Our target is a DUF3052 domain-containing protein from Cytophagales. The site we are looking at combines a short strand, nearby loops and several helical stretches, and a 76-residue minibinder meets it with its first and third helices.

Here is the target: MDPLLKKLNYKENTKIFIGNAPKDLDEKMKDWIDQGLVTNLPQEAGFFLFFAQTEEEIRVNYEAVHANIQNDEIFWMAYPKGTSKKYKAVINRDKGWAFLGKSGFEGVRQVAIDEDWSALRLRKLEFIKKLTRKNRMTLA

And here is the starting binder: DANYYFSNFIEFAKMFKKGEGREEFFKAFVELSREEQENLANMILAAMDEKDRRRFAEWLARELEASGESLGSRSQ

In silico complex, binder last:
Amino acid sequence: MDPLLKKLNYKENTKIFIGNAPKDLDEKMKDWIDQGLVTNLPQEAGFFLFFAQTEEEIRVNYEAVHANIQNDEIFWMAYPKGTSKKYKAVINRDKGWAFLGKSGFEGVRQVAIDEDWSALRLRKLEFIKKLTRKNRMTLA
Amino acid sequence: DANYYFSNFIEFAKMFKKGEGREEFFKAFVELSREEQENLANMILAAMDEKDRRRFAEWLARELEASGESLGSRSQ
């Protein structure tokens, strides 16, 4: 398994939907396509990886496939690091997420993709609360 | 390559606005399944303002008619 996919909690036999990938990652994306991991049909995907340089791009990426990420599919939104020399960083872990927050999503984990990109794992709050209550119930 | 457009639909929306890359896009678009065509078109439209959405939809309809595709894609 590609180390990046392992880092992003990719599950084998899950199809990947990729949106707005930067050109400097073209070789990585082509490698995943060549392995048959990528689908052009978001309803077939269980893993979503999007790239956004602005808040508007976060909204556009989400709206493009929103109907297919309502059931706790693996959903990552990547954004430029503050230390990137290639991209202007206007989003960070705490800033830029108001639209997704209104859509009911919470950022639950951040990882580095490379020197230029971080990714935030997003989950609907309802699944986080349900998992917490379920865990407490099972511990009783 | 059709995967390029799914991975770069925001960039293509900008190119379309400038009148660039339309023929290359259409050649890739017609090779897609009906379901893939609908998904890609919707993704591109999401990246456009109202004016550009209308322009894109009208342009795409004209290209489909000129290519011999039926209205409503009855041939798929």

At the outset, binder helix 1 pairs its backbone with target N20 and A21 and reaches target V60 and A64. Helix 3 lies along target N40 to Q43 and also touches target F17 and A64.

All structures and binding outcomes here are computed, not measured. Each candidate is made from the best design so far, which we call the reference.

## Candidate 1: N39A

Next to the reference, the N39A variant is predicted to bind about equally well. On helix 3, binder N39 rests against target P42 and hydrogen-bonds to target Q43. Alanine only grazes that stretch, so the hydrogen bond seems dispensable. We keep the starting design.

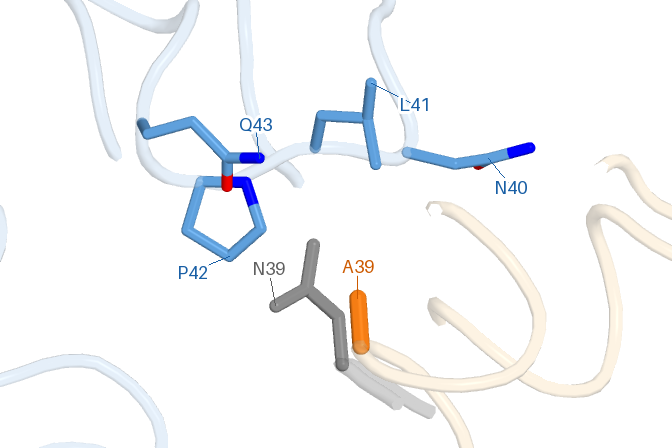
N39A beside target N40, L41, P42 and Q43, with the old side chain gray, the new one orange and target residues blue. In every panel, a dashed line is a polar contact in that particular model; the text follows the consensus of the predictions, so the two can differ.

## Candidate 2: A47W

With A47W, modelled engagement of the target is reduced. Binder A47, on helix 3, just brushes target V60. The tryptophan variant cannot be placed reliably, so we can only suspect that the ring lacks room. Alanine stays.

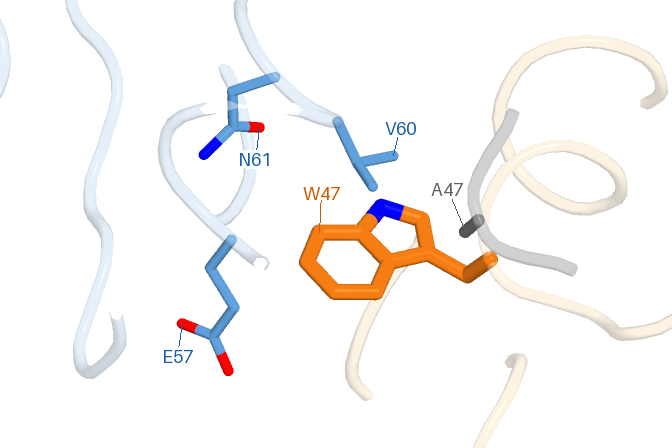
A47W with target E57, V60 and N61.

## Candidate 3: F6T

F6T has essentially no effect on predicted binding. On helix 1, binder F6 lies against target N40. Threonine keeps that contact, adds a hydrogen bond to it and touches target F17. Extra contacts need not make a better design, and the reference stands.

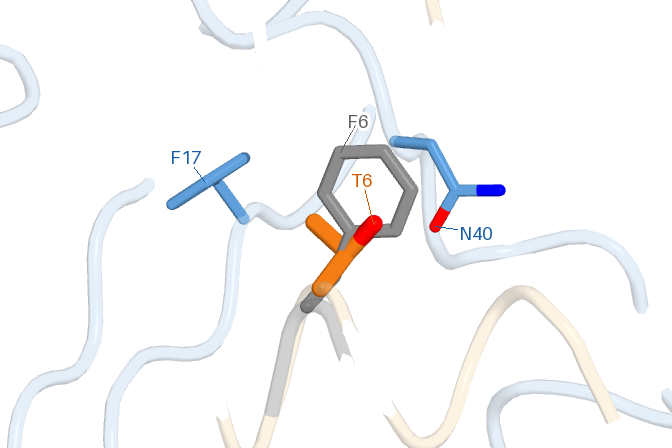
F6T with target F17 and N40.

## Candidate 4: E36K

Of the reference and the E36K variant, neither is expected to bind better. Binder E36, on helix 3, touches target N40 and L41, while lysine keeps only L41. Elsewhere, binder F9 and I10 gain backbone hydrogen bonds to target N20, and binder M43 meets target P42. But binder N3 leaves target I33, and binder S7 loses its backbone bond to target A21. These changes may cancel, and we keep glutamate.

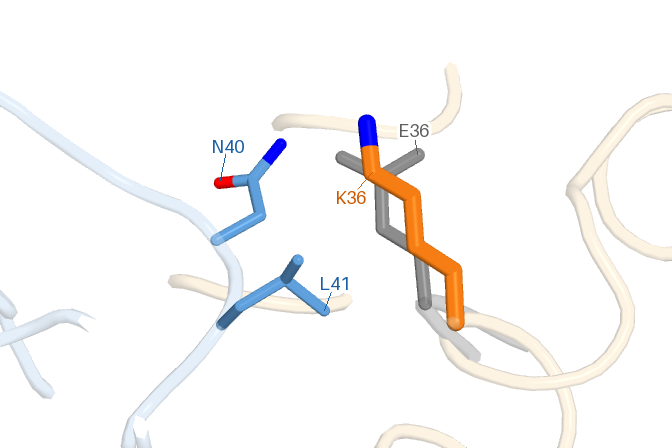
E36K with target N40 and L41.

## Candidate 5: E11W

For E11W, the prediction is no real change in affinity. Although the position is on binder helix 1, neither side chain holds a lasting contact with the target, which probably explains the indifference. We leave it alone.

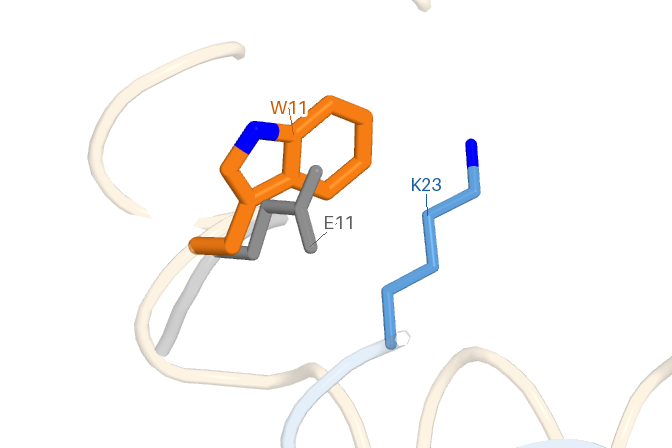
E11W with target K23.

## Candidate 6: F9S/I10W

Compared with the reference, F9S/I10W is predicted to bind worse. On helix 1, binder F9 covers target V60 and A64, and binder I10 meets target N20, E57 and V60. The variant has no trustworthy pose. Losing one ring, adding a bulkier one next door, or both could be responsible, and we take neither substitution forward.

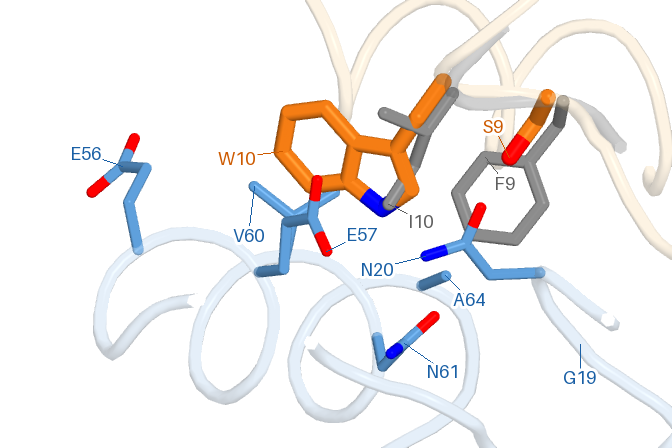
F9S/I10W laid onto the earlier design's pose, with target residues including N20, E57, V60 and A64.

## Candidate 7: E35A

With E35A, computed engagement is comparable to the reference. Binder E35, on helix 3, leans on target L41 and hydrogen-bonds to target Q43. Alanine retains only a glancing touch on L41, suggesting that those contacts contribute little. The reference is unchanged.

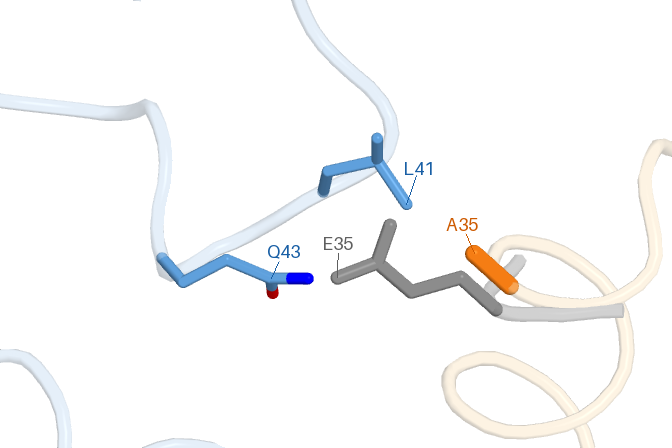
E35A with target L41 and Q43.

## Candidate 8: A46V

A46V improves predicted binding. On helix 3, binder A46 hardly reaches target R59, V60 and A64. Valine settles against V60, E63 and A64 on that target helix, and its two extra methyl groups plausibly fill space that alanine leaves open. This becomes our reference.

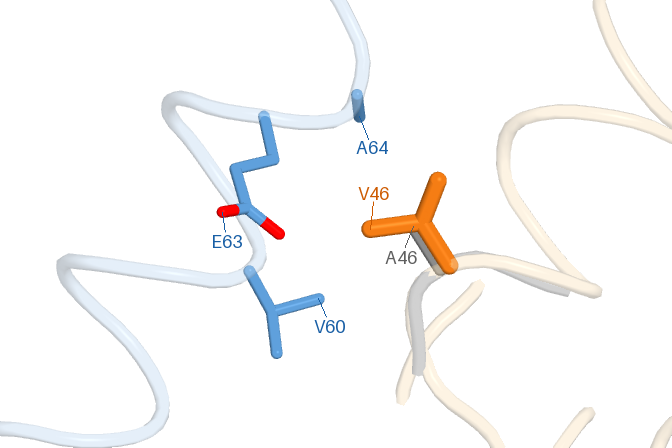
A46V with target V60, E63 and A64.

## Candidate 9: S7Q/N39V

Between the reference and S7Q/N39V, the better predicted binder is the variant. On helix 1, glutamine preserves serine's backbone bonds to target N20 and A21 and adds packing against target I18. On helix 3, valine trades a hydrogen bond to target Q43 for contact with target P42. Binder E36 also gains a hydrogen bond to target N40.

Both substitutions may cover more nonpolar surface, but we cannot divide the credit. We carry both forward, alongside A46V.

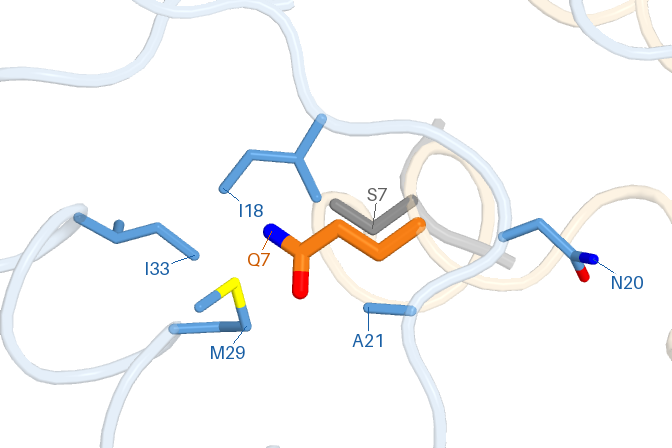
S7Q with target I18, N20, A21, M29 and I33.

## Candidate 10: E69L

For E69L, the computed outcome is roughly unchanged affinity. This position is on binder helix 4, where neither glutamate nor leucine consistently touches the target. The added hydrophobic surface apparently has no partner, and we do not keep it.

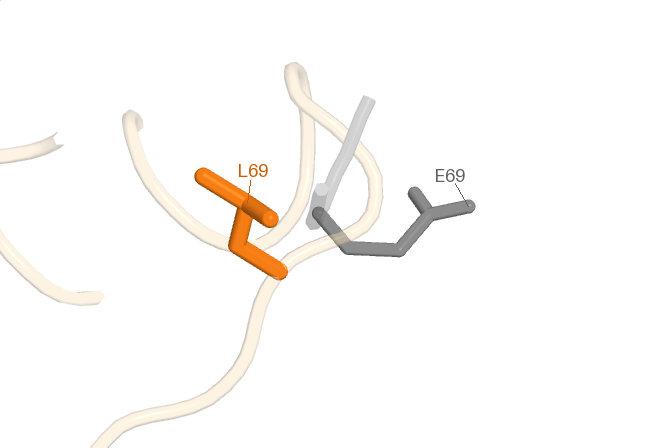
E69L, with no target residue near enough to be drawn.

## Candidate 11: Q7M

Next to the reference, Q7M is predicted to bind better. Like glutamine, binder M7 touches target I18 and pairs its backbone with target N20 and A21, but it also reaches target M29. A flexible, nonpolar side chain probably suits these hydrophobic neighbours better than an amide does. Methionine joins the reference.

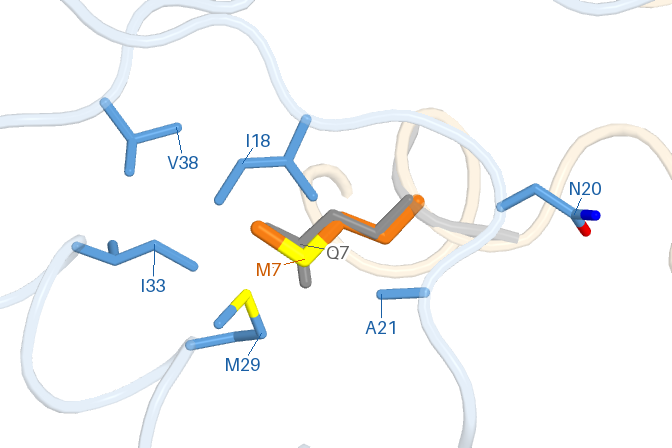
Q7M with target I18, N20, A21, M29, I33 and V38.

## Candidate 12: A47L

With A47L, modelled engagement falls far below the reference. Leucine turns alanine's faint touch on target V60 into real packing. However, binder I10 loses that same V60, binder V46 loses target E63, and binder N42 loses a hydrogen bond to the backbone of target A64. Together with the tryptophan result, this suggests that bulk here displaces the surrounding interface. We retain alanine.

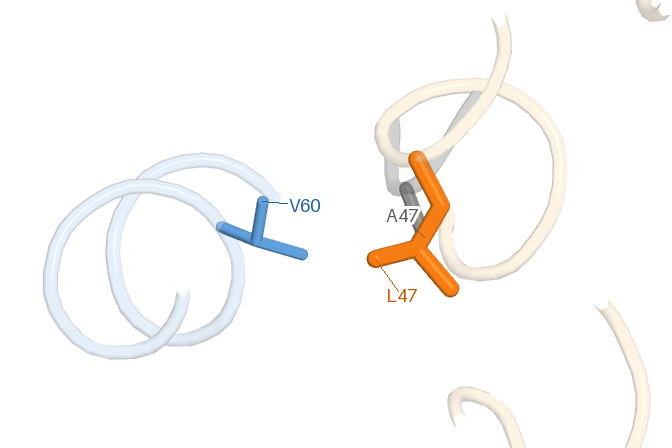
A47L with target V60.

## Candidate 13: F6Y

F6Y leaves predicted binding about where it is. Tyrosine preserves the binder ring's contact with target N40 and adds target F17. As with threonine, reaching F17 brings no evident benefit, and the reference holds.

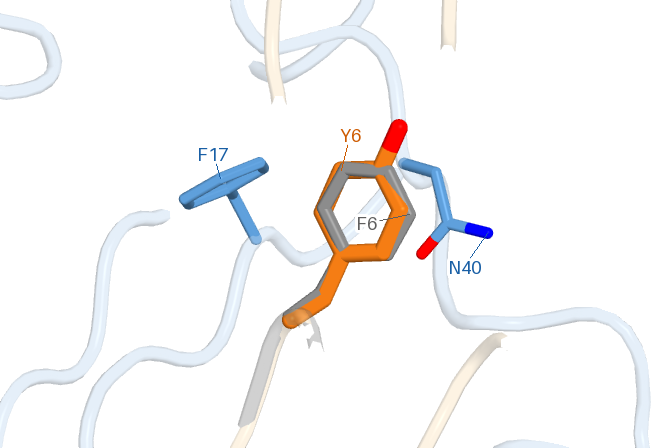
F6Y with target F17 and N40.

## Candidate 14: E35L

Of the reference and E35L, neither comes out ahead in predicted binding. In this reference, binder E35 only skims target L41 and Q43, and leucine does the same. A nonpolar side chain seems to find no extra grip, so glutamate remains.

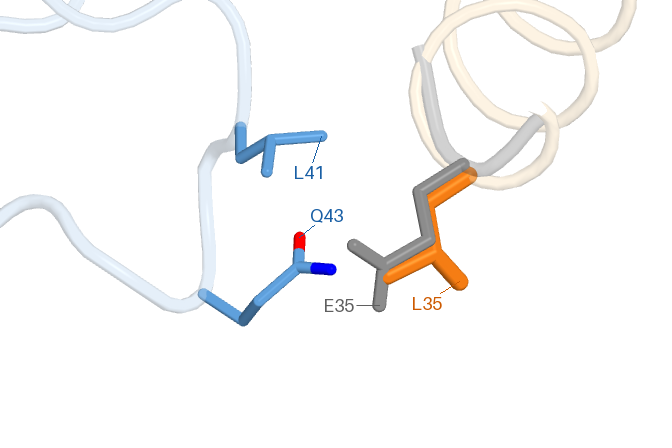
E35L with target L41 and Q43.

## Candidate 15: M7N

For M7N, the prediction is a loss of affinity. Asparagine maintains the backbone bonds to target N20 and A21 but gives up methionine's packing against target I18 and M29. It is probably too short and polar for that patch, so we keep methionine.

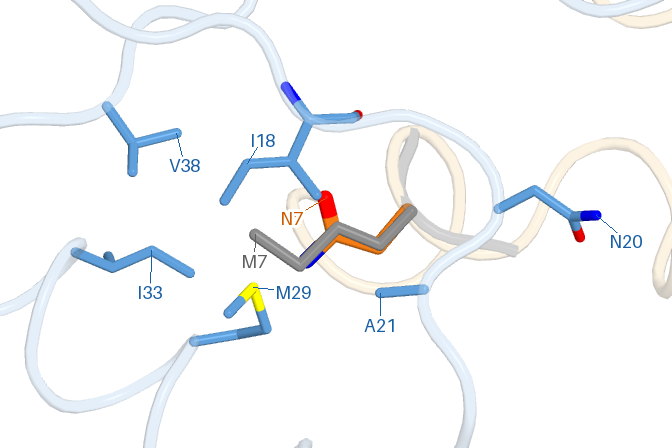
M7N with target I18, N20, A21, M29, I33 and V38.

## Candidate 16: F6S

Set beside the reference, F6S is expected to bind better. Serine touches target N40 as phenylalanine does, and the differences lie elsewhere. Binder F9 and I10 gain backbone hydrogen bonds to target N20, and F9 now rests against that residue while leaving target V60. Hydrogen bonds from binder N3 to target N40 and from binder N42 to target A64 disappear.

Serine may let helix 1 settle differently. Yet threonine, also small, makes no difference in the starting design, so size alone is not a sufficient explanation. F6S enters the reference.

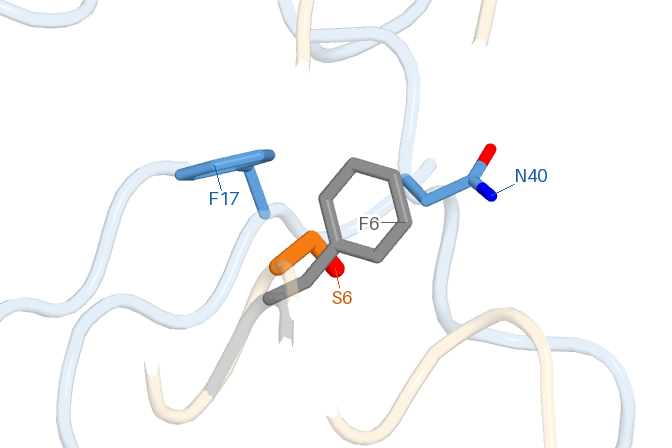
F6S with target F17 and N40.

## Candidate 17: E35R

With E35R, modelled engagement stays comparable to the reference. Here binder E35 touches target L41 and hydrogen-bonds to target Q43, while arginine keeps only the L41 contact. Even reversing the charge appears to matter little, and we stay with glutamate.

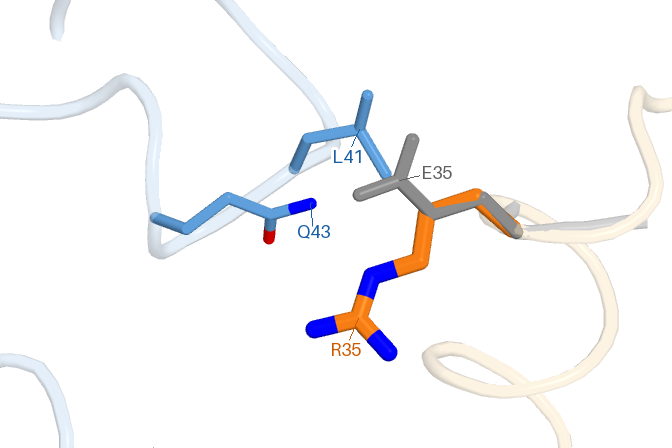
E35R with target L41 and Q43.

## Candidate 18: I10F

I10F greatly weakens predicted binding. Phenylalanine still meets target N20, E57 and V60, but the backbone hydrogen bond to N20 is gone. Binder S6 also loses target N40, binder F9 loses target A64, and the salt bridge from binder K14 to target E57 breaks. The larger, rigid ring may push helix 1 out of position. Isoleucine stays.

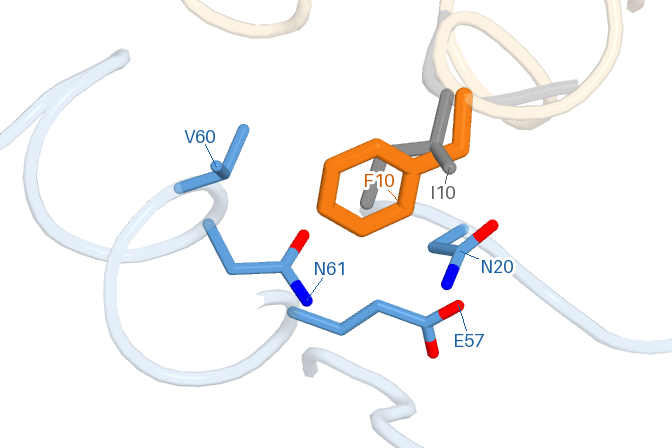
I10F with target N20, E57, V60 and N61.

## Candidate 19: F9Y/I10M

Between the reference and F9Y/I10M, the better predicted binder is the reference, by a wide margin. Binder Y9 keeps target A64 and hydrogen-bonds to target N61, but no longer rests on target N20. Binder M10 keeps isoleucine's packing partners and adds target N61. Both positions lose their backbone bonds to target N20, which may outweigh the new contacts. We cannot blame either substitution alone, and we keep neither.

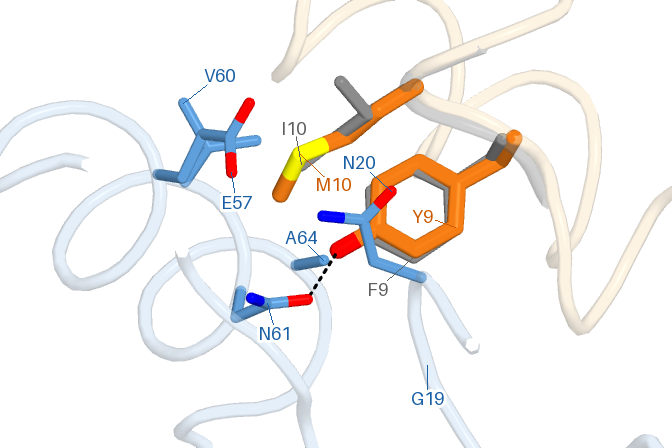
F9Y/I10M with target G19, N20, E57, V60, N61 and A64.

## What the target wants

The best design overall is candidate 16, carrying F6S/S7M/N39V/A46V relative to the start. It is predicted to bind far better than the starting binder, and its interface is modelled with confidence.

Here is its sequence: DANYYSMNFIEFAKMFKKGEGREEFFKAFVELSREEQEVLANMILVAMDEKDRRRFAEWLARELEASGESLGSRSQ

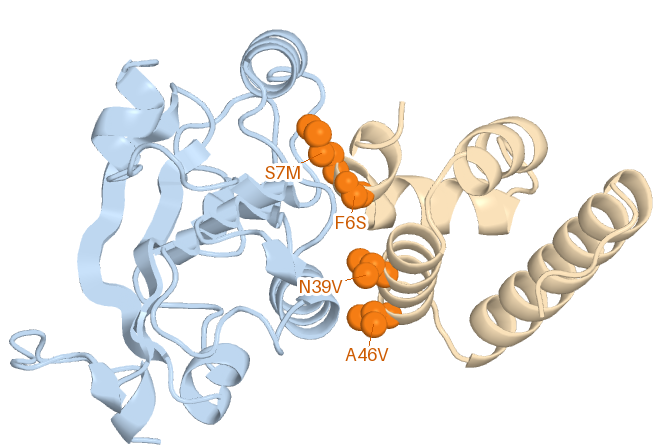
The whole final complex, with the target pale blue, the binder pale orange and side chains that differ from the start as orange spheres.

On binder helix 1, the predictions favor backbone hydrogen bonds from position 7 to target N20 and A21, and from positions 9 and 10 to target N20. They favor a long, nonpolar methionine at 7, reaching target I18 and M29, and serine at 6. Binder F9 and I10 are best left in place, together covering target N20, E57, V60 and A64. Nearby, binder K14 pairs with target E57, though its contribution is untested.

On helix 3, the predictions favor a compact hydrophobic valine at 46, against target V60, E63 and A64, and a small alanine at 47. Binder V39 fits against target L41 and P42, although its benefit is never isolated, and the unchanged binder M43 covers target F17 and A64. The substitutions tried at binder positions 11, 35, 36 and 69 make little difference.

What the predictions tell us to avoid is bulk at binder position 47, an aromatic ring at 10, a short polar side chain at 7, and new contacts that come at the expense of the backbone bonds to target N20.